Swapping side chains on a minibinder against Csm2

The surface this binder covers on the CRISPR system Cms protein Csm2 is mostly helical. One target helix offers small side chains and a pair of tyrosines, a nearby loop adds a leucine and a proline, and another helix brings an arginine and a lysine. The 78-residue minibinder lays its first and third helices across this surface. All structures and binding effects described here are computed rather than measured.

Target sequence: MGYDARNNRSWGNGGQGRRQGYTTEAEPQIEISLAKHYCNKGQMLLPNGTADVYAGKFRNITNHQLRKILDQIKNFKSQSGKENFEKVRSQLFFLLPMAAYNAGRDRNLKPLYDFLHRHINEKSICEKQDLDVLDELFTSIIAYHAYNKVKG

Starting binder sequence: NSFSMSSEEMMKILSKFLDRIQEAFESIEEGNPEGLDEEIEKIYDILEELLEEASSEEEKEVIRFFMDMVEAIMKELQ

The predicted pose of the binder on its target:
């Protein structure tokens, strides 16, 4: 089920009944390299896969806002080399406090912060290949997002 | 029935497609309409080639979906 009929308003109203749709904690961080976590590219990139699901969660974020994040990921990826990877990774981590700040000002951006927090940490981004995976995943999310705006 | 060989071929397809999509997004951010037109043409060329090379109906359906996706992206970004 790619897009849930429940939106942010329904999310806040889900208190009756069992704990279906209820969560008390942020999603857990990915604690292995992204290249290993997303070794099955089909599950990541094909319809109803990970990217498609995140595109649905980003419904209330503009495609332009998402492309700005992609540009930053591309810039970090292009700057990464053998000698400077740890420095580039530290700069990539600054996306998190900036995304948190933006989500505090615009609650529609909360799912984007949650995504970045889950995927960007010292365990998930160990080497350049992990940046390649992050780039692929986020590019695919933006493509599905554009598709969803047009088709439905 | 294993999806491993089909998945590997499909993953190569997806990787090339995403590289071109990324370049198309870059051309849009740079305000470069000629660059965008070039990347769109390359994307369709890749998808048509892959549709010809696809060995299963499942692969063809995915490729056709991505062709629809490219069209939708262009409409969203107009």
């Amino acid at each position: 089920m790619g897009y849930d009929a429940r939106n942010n308003r329904s999310w806040g109203n889900g208190g009756q009944g069992r704990r279906q749709g209820y969560t008390t904690e942020a999603e857990p961080q990915i604690e292995i390299s992204l290249a290993k976590h997303y070794c099955n590219k089909g599950q990541m990139l094909l319809p109803n896969g990970t990217a498609d699901v995140y595109a649905g969660k980003f419904r209330n974020i503009t495609n332009h806002q998402l492309r700005k994040i992609l540009d930053q990921i591309k810039n970090f990826k292009s700057q990464s080399g053998k000698e400077n990877f740890e420095k580039v990774r530290s700069q990539l981590f600054f996306l998190l406090p900036m995304a948190a700040y933006n989500a505090g000002r615009d609650r529609n951006l909360k799912p984007l912060y949650d995504f970045l927090h889950r995927h960007i940490n010292e365990k998930s981004i160990c080497e350049k290949q992990d940046l390649d995976v992050l780039d692929e995943l986020f590019t695919s999310i933006i493509a599905y997002h554009a598709y969803n705006k047009v088709k439905g | 029935n294993s999806f491993s060989m089909s998945s590997e071929e499909m993953m190569k397809i997806l990787s090339k497609f995403l590289d071109r999509i990324q370049e198309a997004f870059e051309s849009i951010e740079e305000g470069n309409p000629e660059g965008l037109d070039e990347e769109i043409e390359k994307i369709y060329d890749i998808l048509e080639e892959l549709l010809e090379e696809a060995s299963s109906e499942e692969e063809k359906e995915v490729i056709r979906f991505f062709m629809d996706m490219v069209e939708a992206i262009m409409k969203e970004l107009q």

Each step makes one or more swaps in the current lead, the best design so far, and is judged against it. Swapped residues always belong to the binder.

The first step is D68->P/M69->R, in helix 3. D68 only grazes the target's Y147 and K151, while M69 rests against its A143, Y144 and Y147. The predicted effect on binding is a probable impairment, and the starting design stays. The variant cannot be placed reliably on the target. Proline may disrupt the helix, and arginine brings charge to a largely nonpolar patch, but the two effects cannot be separated.

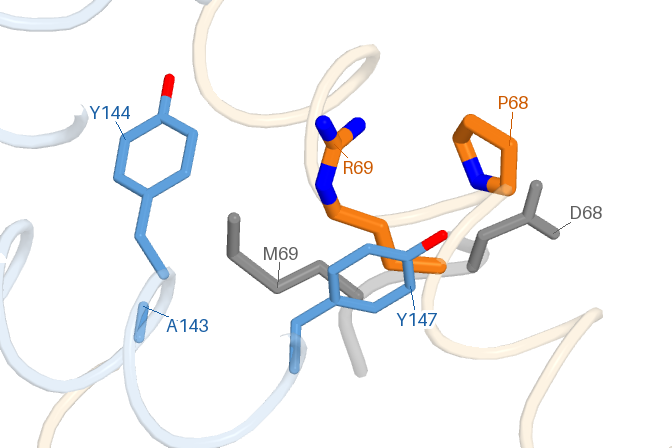
D68->P/M69->R is shown near target A143, Y144 and Y147, with old side chains in gray, new ones in orange and target residues in blue. Here and below, any dashes link polar atoms that lie close in one sampled model; only those that persist from model to model count as bonds in the text.

M69->S changes only the methionine that lies on target A143, Y144 and Y147. Predicted binding, given this swap, drops. No dependable pose emerges, but serine is short and polar, so it probably leaves bare a surface that methionine covers.

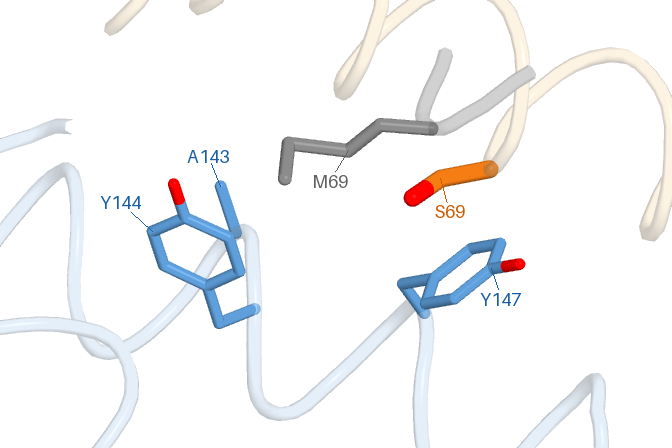
M69->S is shown with target A143, Y144 and Y147.

F65->L alters a residue one helical turn away, where phenylalanine meets the target's P47, Y144 and Y147. When it is applied, contact with the target should weaken. How the variant sits is uncertain. Leucine keeps the position hydrophobic, which suggests that shape matters here as well.

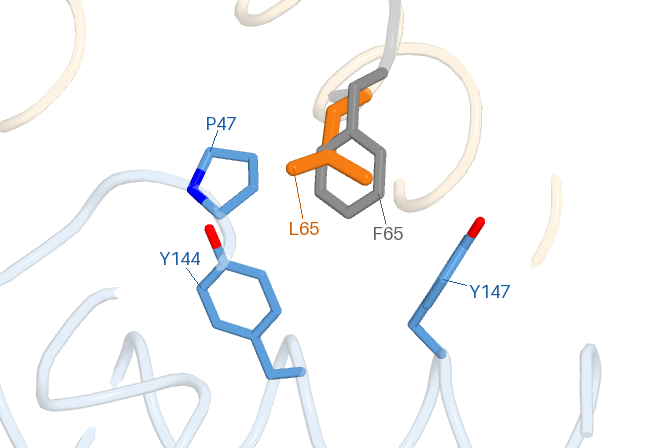
F65->L is laid onto the earlier design's pose, beside target P47, Y144 and Y147.

M69->F puts an aromatic ring in place of the methionine touching target A143, Y144 and Y147. The prediction is a probable loss of binding, with no clear placement for the binder. A rigid ring may be unable to follow a surface that flexible methionine can adapt to.

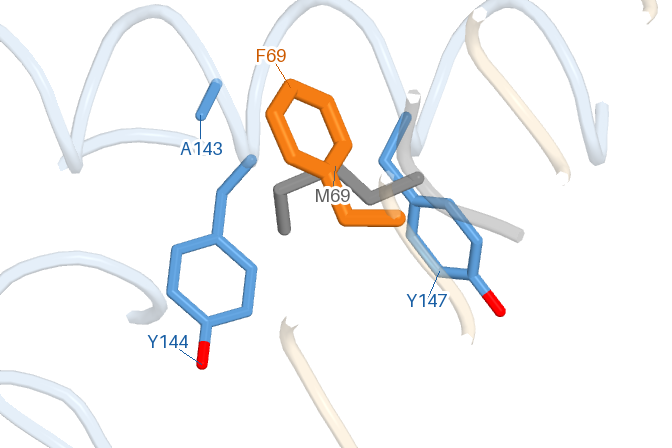
M69->F appears against target A143, Y144 and Y147.

F25->V/A72->L involves both contact helices. F25 leans on the target's R67 and I142, and A72 on its Y147 and V150. Given this pair, computed binding falls, and the pose is unresolved. Valine may leave a gap, or leucine may crowd a close approach, but neither swap is tested alone.

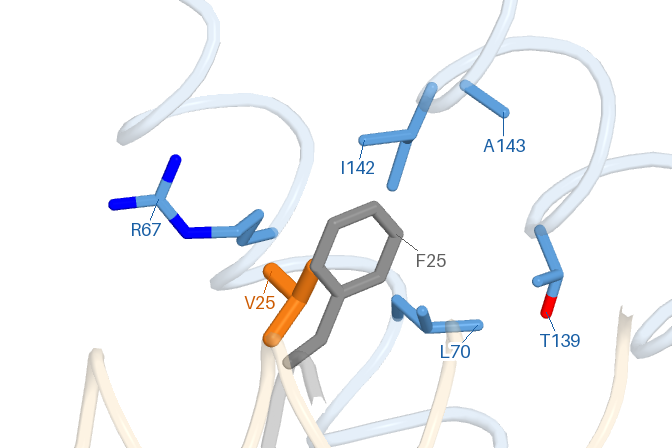
F25->V is laid onto the earlier design's pose, among target R67, L70, T139, I142 and A143.

S15->L/E26->T lies in helix 1. S15 just brushes the target's E136, and E26 forms a salt bridge with its K74. With both applied, the hold on the target is expected to strengthen, and this variant becomes the current lead. L15 now packs against target E136, T26 meets target R67, and the binder shifts. Its D19 takes over the salt bridge to K74, although this brings it near the like charge of target D135. Binder Q22 gains target L70 and gives up a hydrogen bond to D135, while binder L18 leaves target L45 and E136. The gain may come from leucine's larger nonpolar surface, from the new seating, or from both.

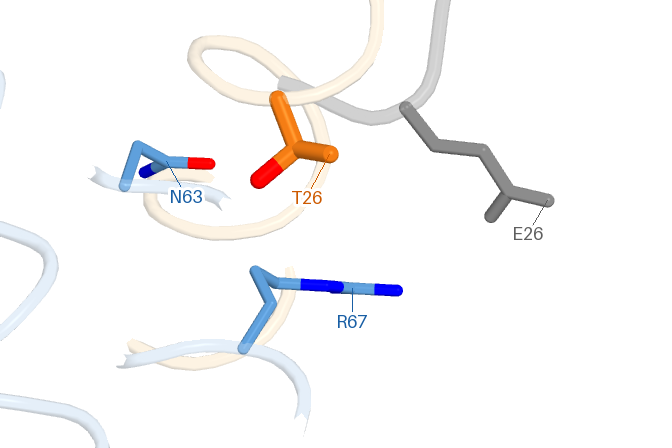
E26->T is shown near target N63 and R67, with the old binder laid onto the new pose.

E29->Q removes the charge from a glutamate that, in the shifted pose, touches the target's N63. A severe impairment of binding is the predicted result, and no trustworthy pose is found. Glutamine is nearly the same size as glutamate, so the negative charge probably matters, perhaps because the target's positive R67 and K149 are in the vicinity.

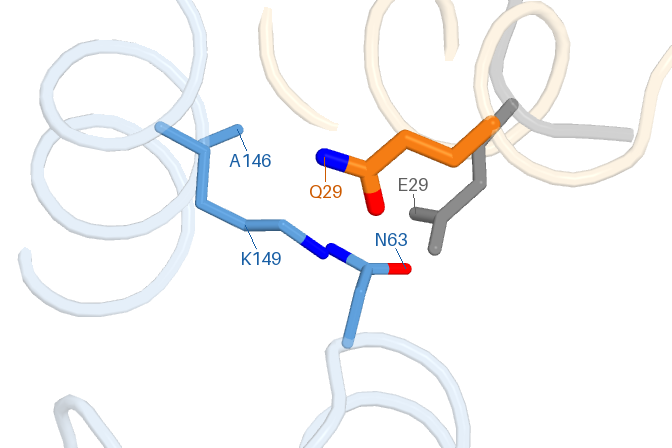
E29->Q is shown with target N63, A146 and K149.

L18->Y/D19->Y replaces two neighbors. L18 sits on target T139 and S140, and D19 pairs with target K74 close to D135. Modelled binding, given these swaps, drops sharply. The variant finds no settled position. It both forfeits a salt bridge and adds two bulky rings, and either change could be responsible.

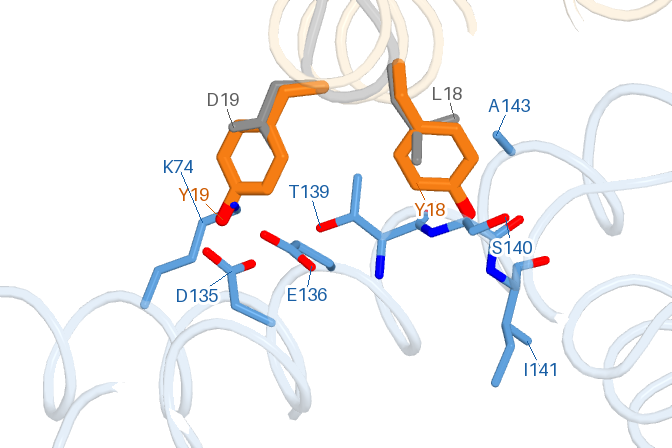
L18->Y/D19->Y is laid onto the earlier design's pose, near target residues including K74, D135, T139 and S140.

Q22->T/F25->Y comes next. Q22 hydrogen bonds to the target's R67 and lies against its L70, T139 and I142, while F25 now covers its A146 and Y147. When the pair is applied, contact is expected to weaken greatly. The new contacts cannot be read with confidence. Threonine is probably too short to do glutamine's work, though the tyrosine may share the blame.

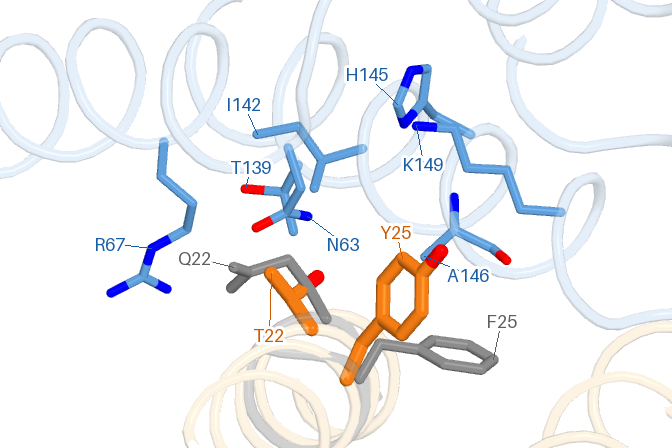
Q22->T/F25->Y is laid onto the earlier design's pose, near target residues including R67, T139, I142 and A146.

F65->E puts an acid where the ring meets target P47, Y144 and Y147. The computed verdict is a probable impairment. Glutamate keeps P47 but loses both tyrosines. Helix 1 adjusts too: L15 leaves target E136, L18 trades target T139 for L45, and Q22 reaches target A143. A charged group seems a poor partner for this nonpolar patch.

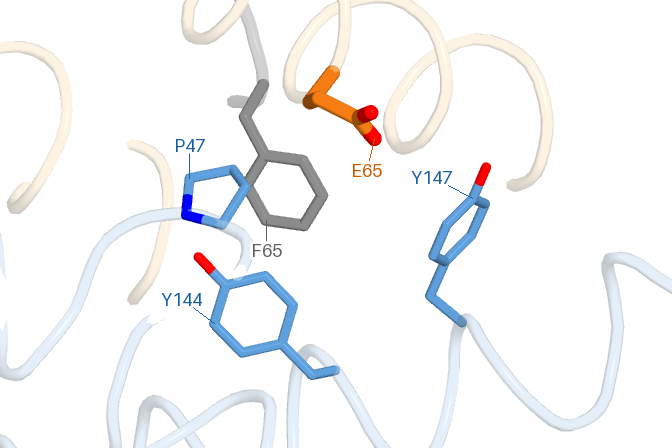
F65->E appears beside target P47, Y144 and Y147.

E29->K reverses the charge of the residue next to target N63. Predicted binding declines, and the binder's placement is uncertain. This again suggests that an acid suits the position, though charge alone does not explain why lysine costs less than glutamine.

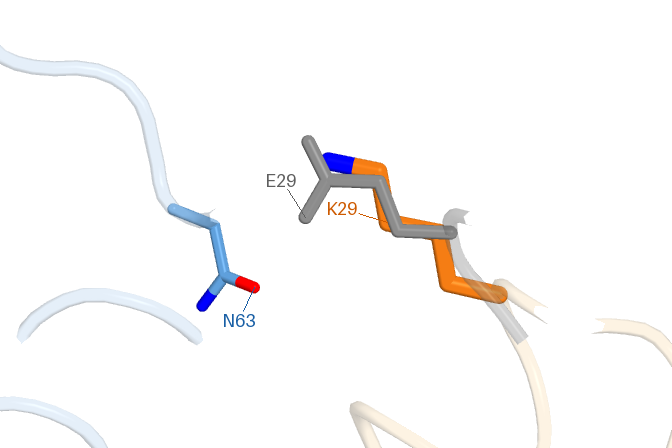
E29->K is shown next to target N63.

M69->L offers target A143, Y144 and Y147 a side chain similar in size to the methionine they touch. With this swap, binding is expected to weaken markedly, and no reliable pose results. Since serine, phenylalanine and leucine all fall short, the position may need methionine's combination of nonpolar reach and unbranched flexibility.

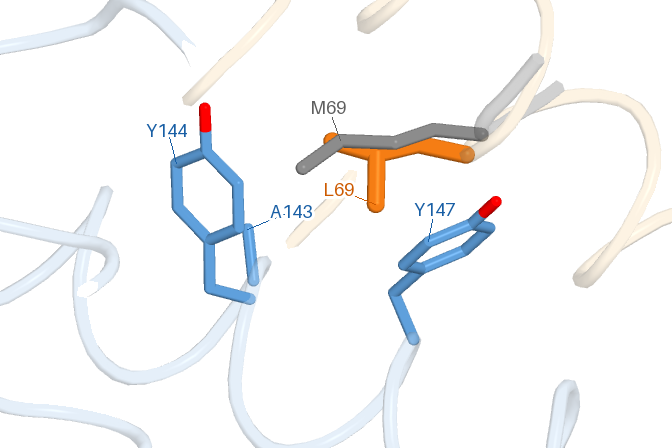
M69->L is drawn with target A143, Y144 and Y147.

L18->K introduces a positive charge where leucine lies on target T139 and S140. The prediction points to a large impairment. There is no firm pose to inspect, but lysine's charged tip would probably be partly buried, a cost that the target's nearby acids apparently do not repay.

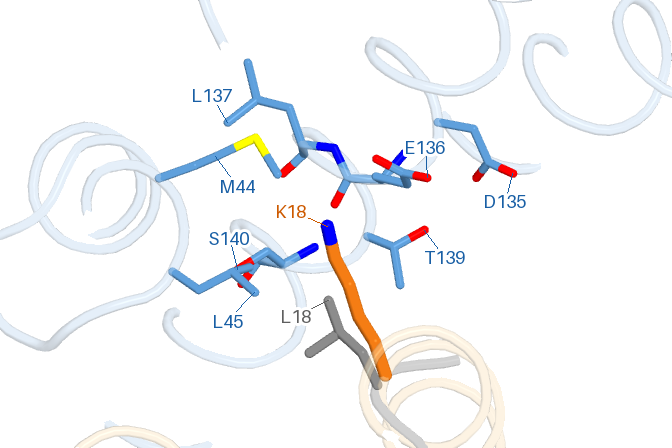
L18->K is laid onto the earlier design's pose, among target residues including L45, E136, T139 and S140.

L18->M exchanges the same leucine, on target T139 and S140, for an unbranched nonpolar chain. Given this swap, predicted binding rises, and M18 joins the current lead. Methionine keeps both contacts and extends to target A143. Binder D19 also picks up target T139, while binder M69 slips off target A143 and Y144. Extra reach without charge or a bulky ring is the likely advantage.

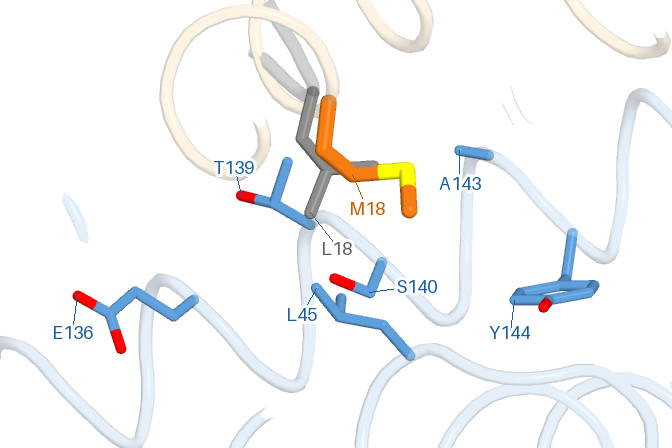
L18->M is shown with target L45, E136, T139, S140, A143 and Y144.

F25->Y, now on its own, adds a hydroxyl to the ring that covers target A146, Y147 and V150 in the current lead. When it is applied, the modelled contact weakens. Tyrosine retains A146 and V150 but loses Y147, even as binder M11 gains target L46 and binder M18 gains target Y144. Accommodating the polar hydroxyl may pull the ring from its preferred seat.

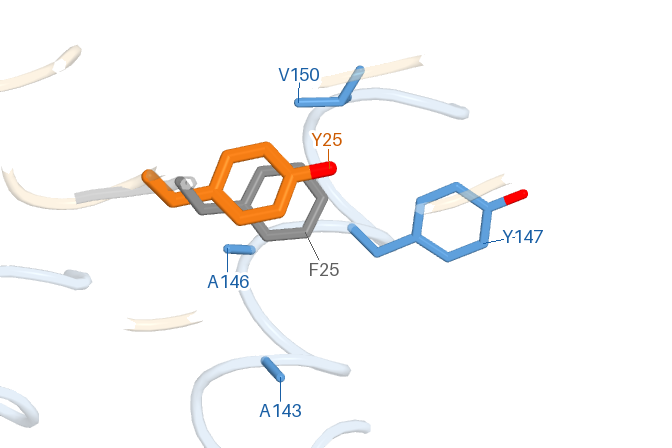
F25->Y appears with target A143, A146, Y147 and V150.

V62->I adds one carbon to a helix 3 residue that touches L46 in the target's loop. A large improvement in binding is predicted, and I62 is carried forward. Isoleucine touches the same L46, so the contacts alone do not explain the size of the gain. It may simply fill the space more snugly.

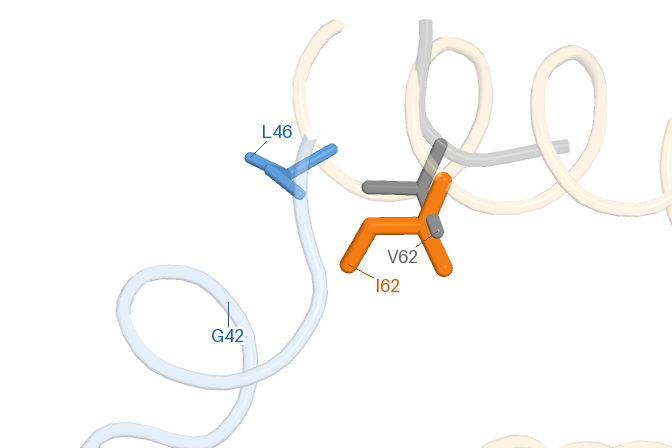
V62->I is shown beside target G42 and L46.

E76->W places a large aromatic residue near the end of helix 3, where glutamate touches target V150. Computed binding, given this swap, falls steeply. Tryptophan still touches only V150, leaving the cause unclear. Its ring finds no new partner, and the lost negative charge may have complemented the target's nearby lysines.

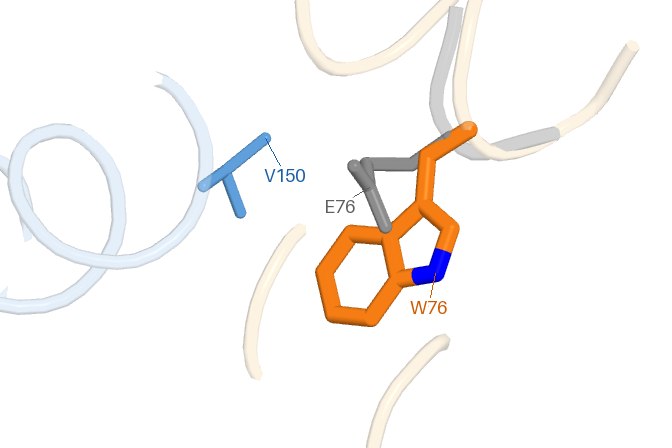
E76->W is drawn with target V150.

F65->I replaces the ring lying on target P47, Y144 and Y147 with a side chain that branches close to the backbone. When it is applied, binding is expected to strengthen greatly, and the variant becomes the current lead. Isoleucine keeps the same partners. Binder E58, E61 and I62 gain contacts with target L46, P47 and G42 respectively, while binder E76 leaves target V150. The compact side chain may let this part of helix 3 settle closer to the loop. Leucine did not help here, but it branches differently and was tried in the starting design, so either shape or context could account for the difference.

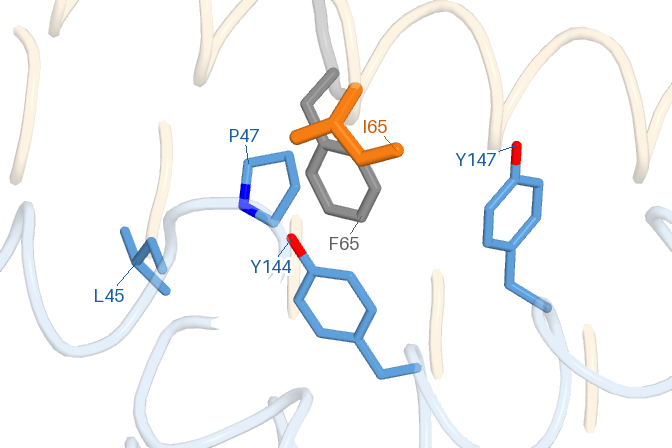
F65->I is shown among target L45, P47, Y144 and Y147.

The best design overall carries S15->L/L18->M/E26->T/V62->I/F65->I. It is predicted to bind far better than the start, and its interface is modelled with confidence.

Final binder sequence: NSFSMSSEEMMKILLKFMDRIQEAFTSIEEGNPEGLDEEIEKIYDILEELLEEASSEEEKEIIRIFMDMVEAIMKELQ

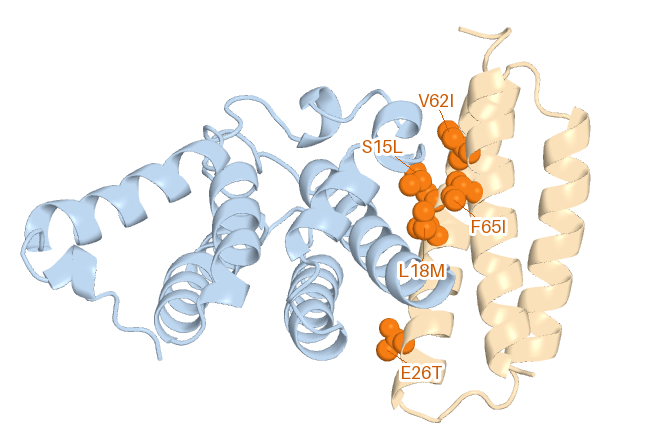
The whole final complex is shown with the target in pale blue, the binder in pale orange and the side chains that differ from the start as orange spheres.

On binder helix 3, the predictions favor closely fitted nonpolar side chains: isoleucine at 62 against the target's G42, L45 and L46, isoleucine at 65 between its P47, Y144 and Y147, and methionine at 69 on those same tyrosines. On helix 1, they favor methionine at 18 over target T139, S140 and A143, and phenylalanine at 25 on target A146 and Y147. Binder L15 and T26 are supported as a pair.

Toward the target's basic side, the predictions favor polar partners, particularly glutamate at 29. The best design also keeps D19 in a salt bridge with target K74 and Q22 hydrogen bonded to target R67, though neither is tested alone. The changes to avoid, by the same predictions, are lysine at 18, glutamate at 65, a hydroxyl on the ring at 25, loss of the acid at 29, tryptophan at 76, and a short, branched or aromatic replacement for the methionine at 69.